# A minibinder against a Paenibacillus DNA methyltransferase

Target, a class I SAM-dependent DNA methyltransferase from Paenibacillus (possibly one domain of it): MIRKYYMRRVYKAFNSWAPQYENEVVPKLIKRGYSYPELAELITNTLELREGRTAIELGVGTGVLGKEVRNRSNASLIGVDISREMLNIAAQKNVYDYLINSSAEEIHLDGQCVDAIFSAFMFHSVYNQKQALCEIGRLLSKKGKAVIVDLFPSDRSSAIQKLFRGYFHSIKYEYGAPANYKSIENVHKMLERSGFSILDHGQLGEDKNYIHYYFLIERGD

Starting binder, 88 residues: MKKRKAVEFEIEVDIDDKRHRFRIRIPPGGQTLIMLDPGHVVEVDVDDDSIEISVFRIENGKDTLLATFRFPPKDVDKDTIKLTFEEK

Predicted structure:
């Protein structure tokens, strides 16, 4: 799929989703056995977010996670999302120092400008996932860390069934946004090939179709 | 064909005594949009000959242009641009 067409579909889907986003995503985590407060606790602790540090949240959506992180930390927060409608809602939470409307593949900030980056449920929607990881590496300071949280297909299905599951999940639950779901193993390899050390990883929750999983990574150098 | 070098600069925007500060790195032909708060957006548009900074007020989901500023890239690279606004 050509990037221009992919991105147009992403814009349309997430802008359409924005008015209902929080009402849909908060209960979903509870059904999988965890919550946004618990996720924010994990992120705040593993990234050591505190006063004097700066973090970027990639794929902020309406700011649900950013608000919970702000409740636990005085770190400076920069938010990034491709959807202007999501950002309009996120800005009203008043928890970000500022918000940037861009893809994760090209963020117009200086290199090595932040101590931490976190992202939840965005990576599978990124067109060029390797480029987004390159951008994360560029933005992190030398000892900077990132947490990537996402959905990964469970291994009970054939490759064809996993493709159809991702397509139908998007139509049913993500307003038709295109996606590229990879296995946990493939993302693990992609992170290492992109120059990151994986410091920790683990399961957060699951349903019959997906495992909710996180990676804690550090910029290699 | 021209070579294209990213411009790096700081923008400080003061709106009714509220100060917003951020650093930008953006290549020629690049555009970025930054929300300062629920009511204000800055758009930075970089071209070979100019950096255009437009400040908008957000009202009922619509952007209303407050001001546009233009600078030669060489005059602002590695520097700070300070913008001050008063709204009624």

The target site comprises a helix bearing Arg84, Leu87 and Ala91, a strand from Leu99 to Asn101, and loops carrying Tyr98, His108 and Asp110. Two binder strands pair with it through backbone hydrogen bonds, at His108 and at Leu99 and Asn101.

All structures and effects here come from computation, not experiment. Each mutant carries substitutions in the binder and is compared with the baseline, the best design so far.

## The target's helix and its 108–110 loop

Is the mutant with glutamate 8 to aspartate, isoleucine 24 to arginine, isoleucine 26 to valine and proline 38 to aspartate predicted to bind worse than the baseline?

Result: Yes, far worse, with no reliable bound structure. In the baseline, Ile26 rests on the target's His108, and Pro38 on its Ala91 and Gln92. Shortening one and charging the other may spoil that packing, though any of the four could be responsible.

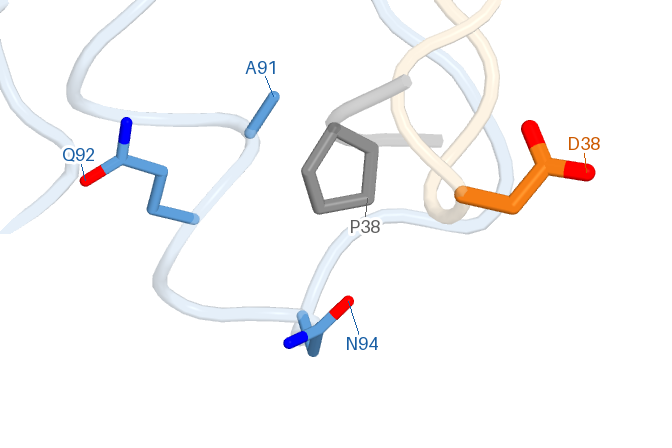
Proline 38 to aspartate, overlaid on the baseline pose near the target's Ala91, Gln92 and Asn94, with the old side chain gray, the new one orange and target residues blue. These views use one predicted model apiece and draw its polar contacts as dashes; the description keeps to bonds found in a majority of the models.

Is methionine 35 to isoleucine harmful or helpful to the complex?

Result: Helpful, by prediction, and it becomes the baseline. Met35 spreads across the target's Arg84, Leu87, Asn88 and Leu99. Ile35 packs only against Leu87, keeping the backbone hydrogen bond to Leu99. Extra contact therefore cannot explain the gain; a stiffer, β-branched side chain may steady the paired strand.

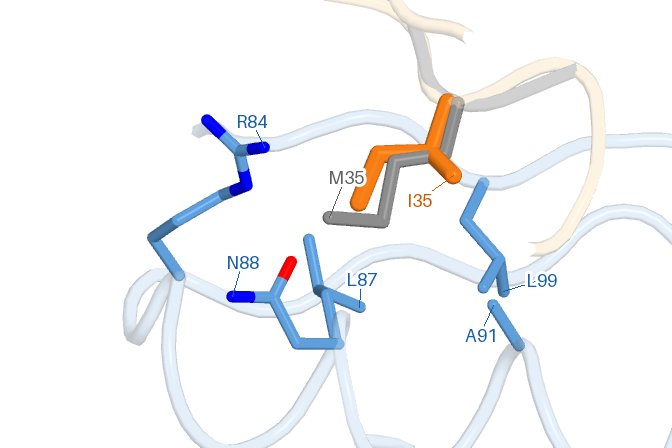
Methionine 35 to isoleucine, with the target's Arg84, Leu87, Asn88, Ala91 and Leu99.

Does isoleucine 24 to leucine favour binding or disfavour it?

Result: Neither, the prediction suggests, so the baseline stays. Ile24 only grazes the target's His108, and Leu24 grazes Leu109 too, while the binder's Arg25 stops packing against Asp110. Swapping similar hydrophobic side chains seems to matter little at such a marginal contact.

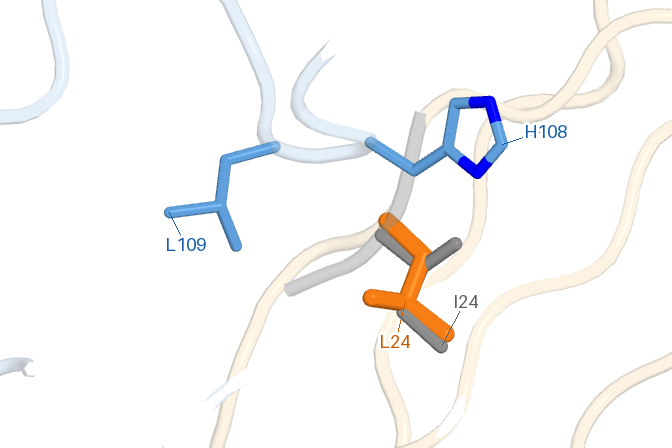
Isoleucine 24 to leucine, beside the target's His108 and Leu109.

How do arginine 25 to threonine, leucine 33 to aspartate, isoleucine 35 to leucine and aspartate 63 to glutamine affect the bound state?

Result: It is predicted to be greatly destabilised, and no convincing complex emerges. Baseline Leu33 packs against the target's Arg84 and Asn101, and Asp63 forms a salt bridge with Arg84. Putting a charge in that packing site while neutralising Asp63 may be costly, but no substitution is isolated.

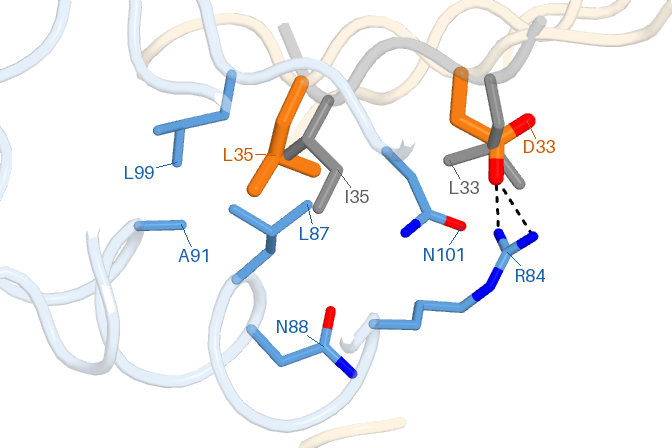
Isoleucine 35 to leucine and leucine 33 to aspartate, with target residues including Arg84, Leu87, Leu99 and Asn101.

## Along the target's Tyr98 and His108

Is predicted binding worse with phenylalanine 22 to tryptophan, arginine 25 to isoleucine, isoleucine 34 to threonine and proline 38 to asparagine?

Result: Yes, much worse, and the binder cannot be placed with confidence. Phe22 and Ile34 both lie against the target's Tyr98 in the baseline. A bulkier ring and a polar threonine could disturb that hydrophobic cluster, although the other substitutions may contribute.

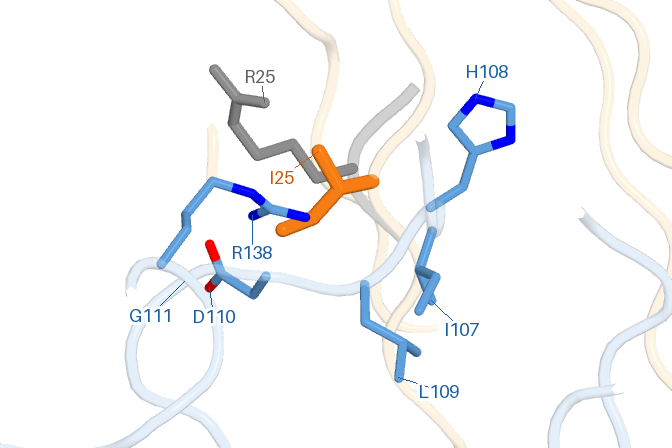
Arginine 25 to isoleucine, overlaid on the baseline pose near the target's His108, Asp110 and Arg138.

Do phenylalanine 22 to leucine, arginine 25 to tryptophan, isoleucine 26 to valine and proline 27 to tyrosine harm or help the complex?

Result: They are predicted to harm it severely, leaving no dependable structure. Baseline residues 25 to 27 run past the target's His108, where Arg25 makes a backbone hydrogen bond. Two large aromatics might crowd this pairing, but the cause is unresolved.

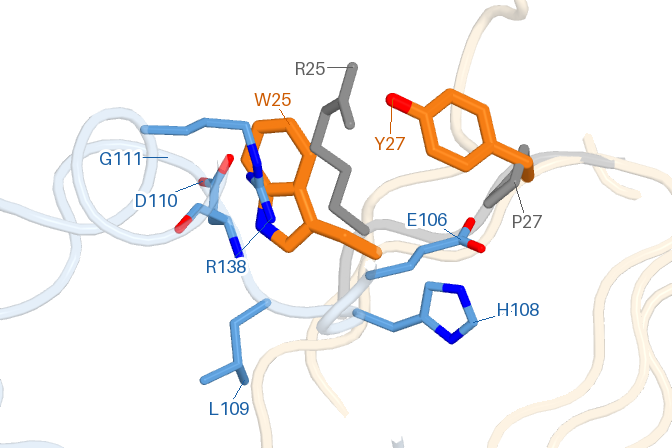
Arginine 25 to tryptophan and proline 27 to tyrosine, overlaid on the baseline pose near the target's Glu106, His108 and Asp110.

Does threonine 32 to glutamine favour or disfavour binding?

Result: Neither, as computed, and it is not kept. Thr32 packs against the target's His108. The longer Gln32 also reaches Ile100 and hydrogen-bonds to the backbone of Asn101 and His108. The binder's Pro27 gains packing on His108, but its Gln31 loses a hydrogen bond there, so gains and losses may cancel.

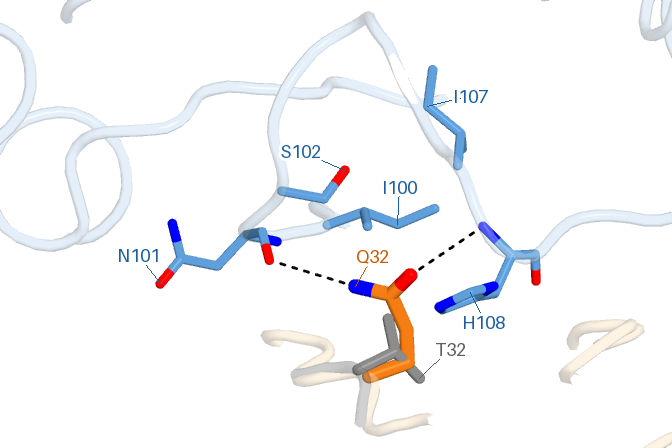
Threonine 32 to glutamine, with target residues including Ile100, Asn101 and His108.

What is the impact on the bound state of phenylalanine 22 to asparagine, arginine 25 to methionine, isoleucine 26 to alanine and leucine 36 to isoleucine?

Result: Strong predicted destabilisation, without a trustworthy binding arrangement. Asn22 and Ala26 offer much less hydrophobic surface than the residues that cover the target's Tyr98 and His108, a plausible but untested explanation.

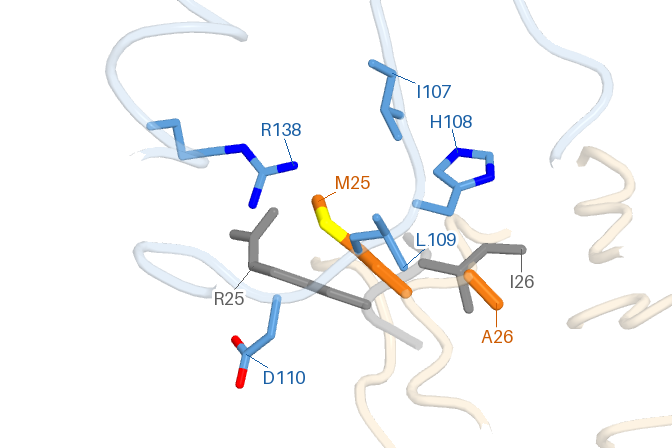
Arginine 25 to methionine and isoleucine 26 to alanine, overlaid on the baseline pose near the target's His108, Asp110 and Arg138.

Is the mutant with glutamate 8 to histidine, isoleucine 24 to tyrosine, aspartate 37 to valine and valine 41 to asparagine a worse predicted binder?

Result: Yes, by a wide margin, and its placement is uncertain. Baseline Glu8 sits near the target's like-charged Asp110, and the other three only brush the target. These contacts do not explain the loss; the binder's own fold may suffer.

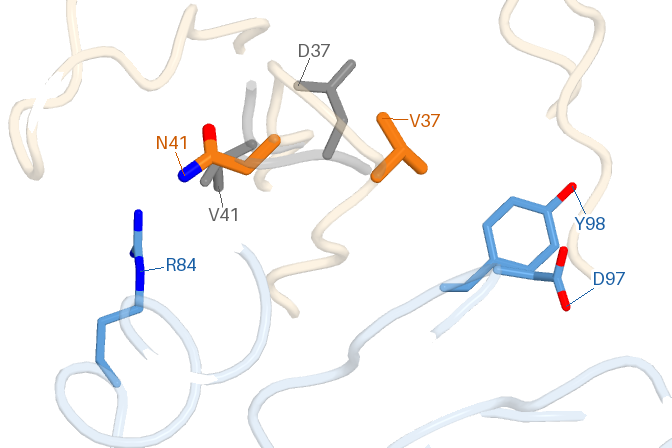
Aspartate 37 to valine and valine 41 to asparagine, with the target's Arg84, Asp97 and Tyr98.

## Around the target's Asp110 and Tyr98

Are isoleucine 24 to leucine, arginine 25 to alanine and leucine 33 to phenylalanine harmful or helpful together?

Result: Roughly neutral in the prediction, so the baseline stands. Ala25 keeps the backbone bond to the target's His108, giving up packing on Asp110 but escaping the like charge of Arg138. The binder's Arg23 gains a backbone bond to Asp110. Phe33 keeps its backbone bond to Asn101 but loses Leu33's packing, perhaps offsetting any benefit.

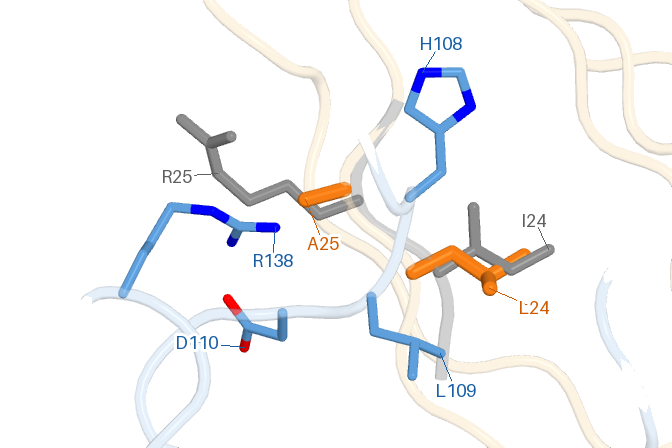
Arginine 25 to alanine and isoleucine 24 to leucine, with the target's His108, Leu109, Asp110 and Arg138.

Do phenylalanine 22 to methionine, arginine 25 to alanine and glycine 30 to serine favour binding or disfavour it?

Result: They are predicted to favour it, and all three enter the baseline. Met22 still packs against the target's Tyr98, and Ser30 newly skims Glu106 and His108. With Ala25, the repulsion from Arg138 again disappears and the binder's Arg23 bonds to Asp110's backbone, although its Gln31 loses a bond to His108. Extended strand pairing may help, but it also appears in the preceding neutral mutant, so the credit stays with the combination.

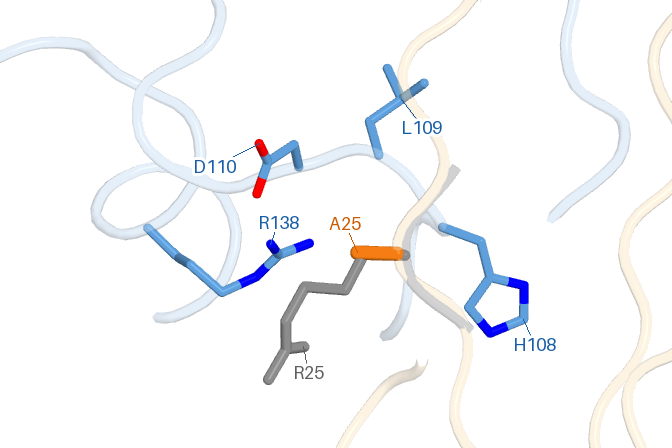
Arginine 25 to alanine, with the target's His108, Leu109, Asp110 and Arg138.

How would you characterise the effect of methionine 22 to phenylalanine, glutamine 31 to leucine and aspartate 37 to glutamate?

Result: The modelled bound state is sharply destabilised. Phe22 still meets the target's Tyr98, and positions 31 and 37 remain marginal contacts. Elsewhere, the binder's Arg23 loses its backbone bond and packing with Asp110, and Leu33 leaves Arg84. Ala25 gains some packing, but the indirect losses may outweigh it.

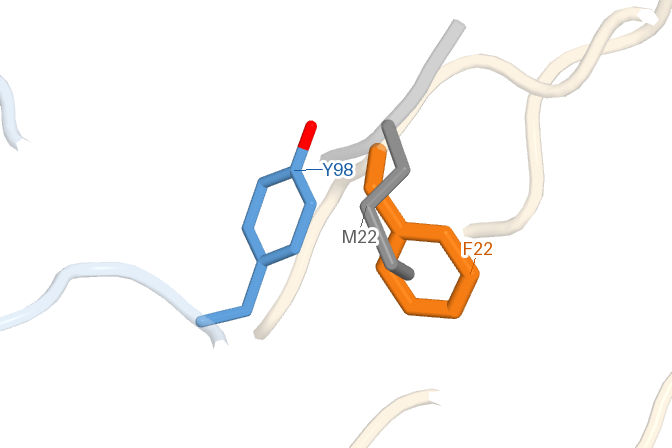
Methionine 22 to phenylalanine, against the target's Tyr98.

## Around the target's Arg84 and Asn101

Is predicted binding worse with glutamate 8 to histidine, leucine 33 to phenylalanine, proline 38 to phenylalanine and aspartate 63 to glycine?

Result: Yes, far worse. His8 turns a repulsion into a hydrogen bond with the target's Asp110, and Phe33 still packs against Arg84. However, Gly63 forfeits the Arg84 salt bridge, and Phe38 merely grazes Asn94 where proline nestles against Ala91, Gln92 and Asn94. Those two losses are the likeliest causes.

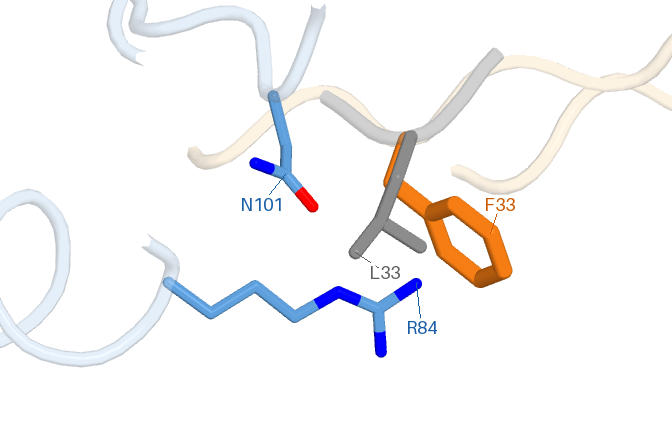
Leucine 33 to phenylalanine, with the target's Arg84 and Asn101.

Do isoleucine 24 to glutamine, leucine 33 to threonine and aspartate 63 to glutamine harm or help the complex?

Result: They do great harm, as modelled. Gln24 remains peripheral, Thr33 loses packing on the target's Arg84, and Gln63 offers Arg84 a hydrogen bond in place of a salt bridge. The binder's Arg23 also loses its salt bridge and backbone bond to Asp110. Losing both charge pairs probably contributes.

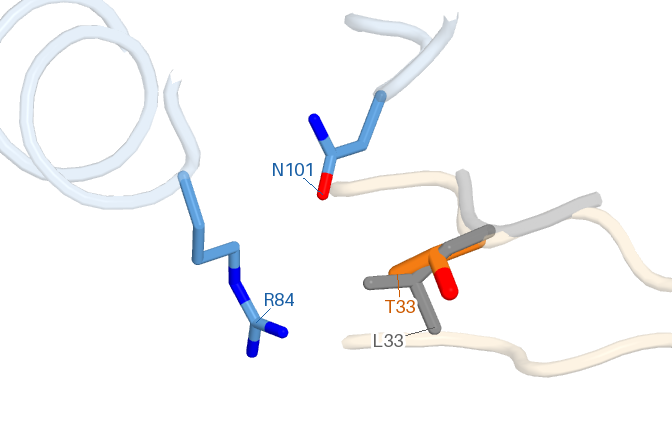
Leucine 33 to threonine, with the target's Arg84 and Asn101.

Do isoleucine 24 to leucine, leucine 33 to phenylalanine, glutamate 43 to arginine and aspartate 79 to lysine favour or disfavour binding?

Result: They favour it in the prediction, and all four are kept. Leu24 stays marginal, and Phe33 retains its backbone bond to the target's Asn101 while shedding packing. The binder's Ile34 gains contact with Ile100, and its Arg23 packs less against Asp110. Neither Arg43 nor Lys79 touches the target steadily, so contacts explain little; the altered surface charge may play a part.

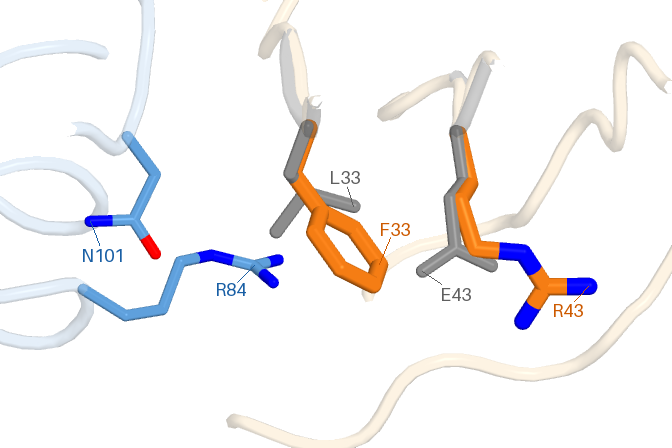
Leucine 33 to phenylalanine and glutamate 43 to arginine, with the target's Arg84 and Asn101.

## What this target wants

That last mutant is the best overall, with a confidently modelled interface and far better predicted binding than the start: MKKRKAVEFEIEVDIDDKRHRMRLAIPPGSQTFIILDPGHVVRVDVDDDSIEISVFRIENGKDTLLATFRFPPKDVDKKTIKLTFEEK

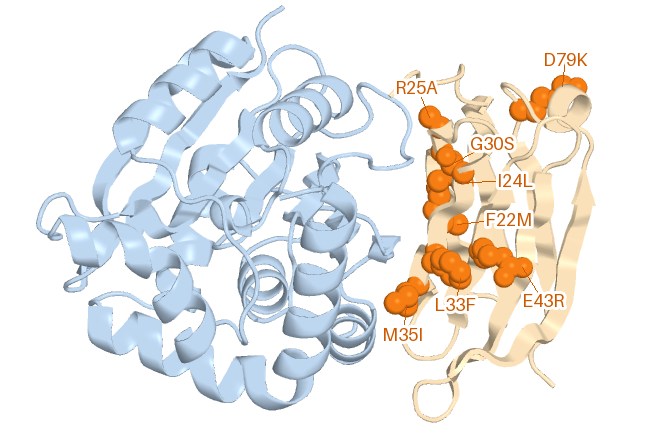
The final complex, with the target pale blue, the binder pale orange and side chains that differ from the start as orange spheres.

The predictions favour backbone pairing on both sides of the site: binder positions 23 and 25 with the target's Asp110 and His108, and positions 33 and 35 with its Asn101 and Leu99. Isoleucine at 35, against Leu87, is the only substitution to improve the prediction alone. Alanine suffices at 25 and avoids placing a positive charge near the target's Arg138.

The favoured design covers the target's Tyr98 with hydrophobic Met22 and Ile34, its His108 with Ile26 and Thr32, and its helix near Ala91 with Pro38. Salt bridges join the binder's Arg23 to Asp110 and its Asp63 to Arg84. Position 24 accepts isoleucine or leucine, 32 threonine or glutamine, and 33 leucine or phenylalanine.

The predictions argue against shrinking Ile26, replacing Pro38, neutralising Asp63, or making positions 22, 24, 33 or 34 polar. Each of these appears only alongside other substitutions, so its individual cost remains an inference.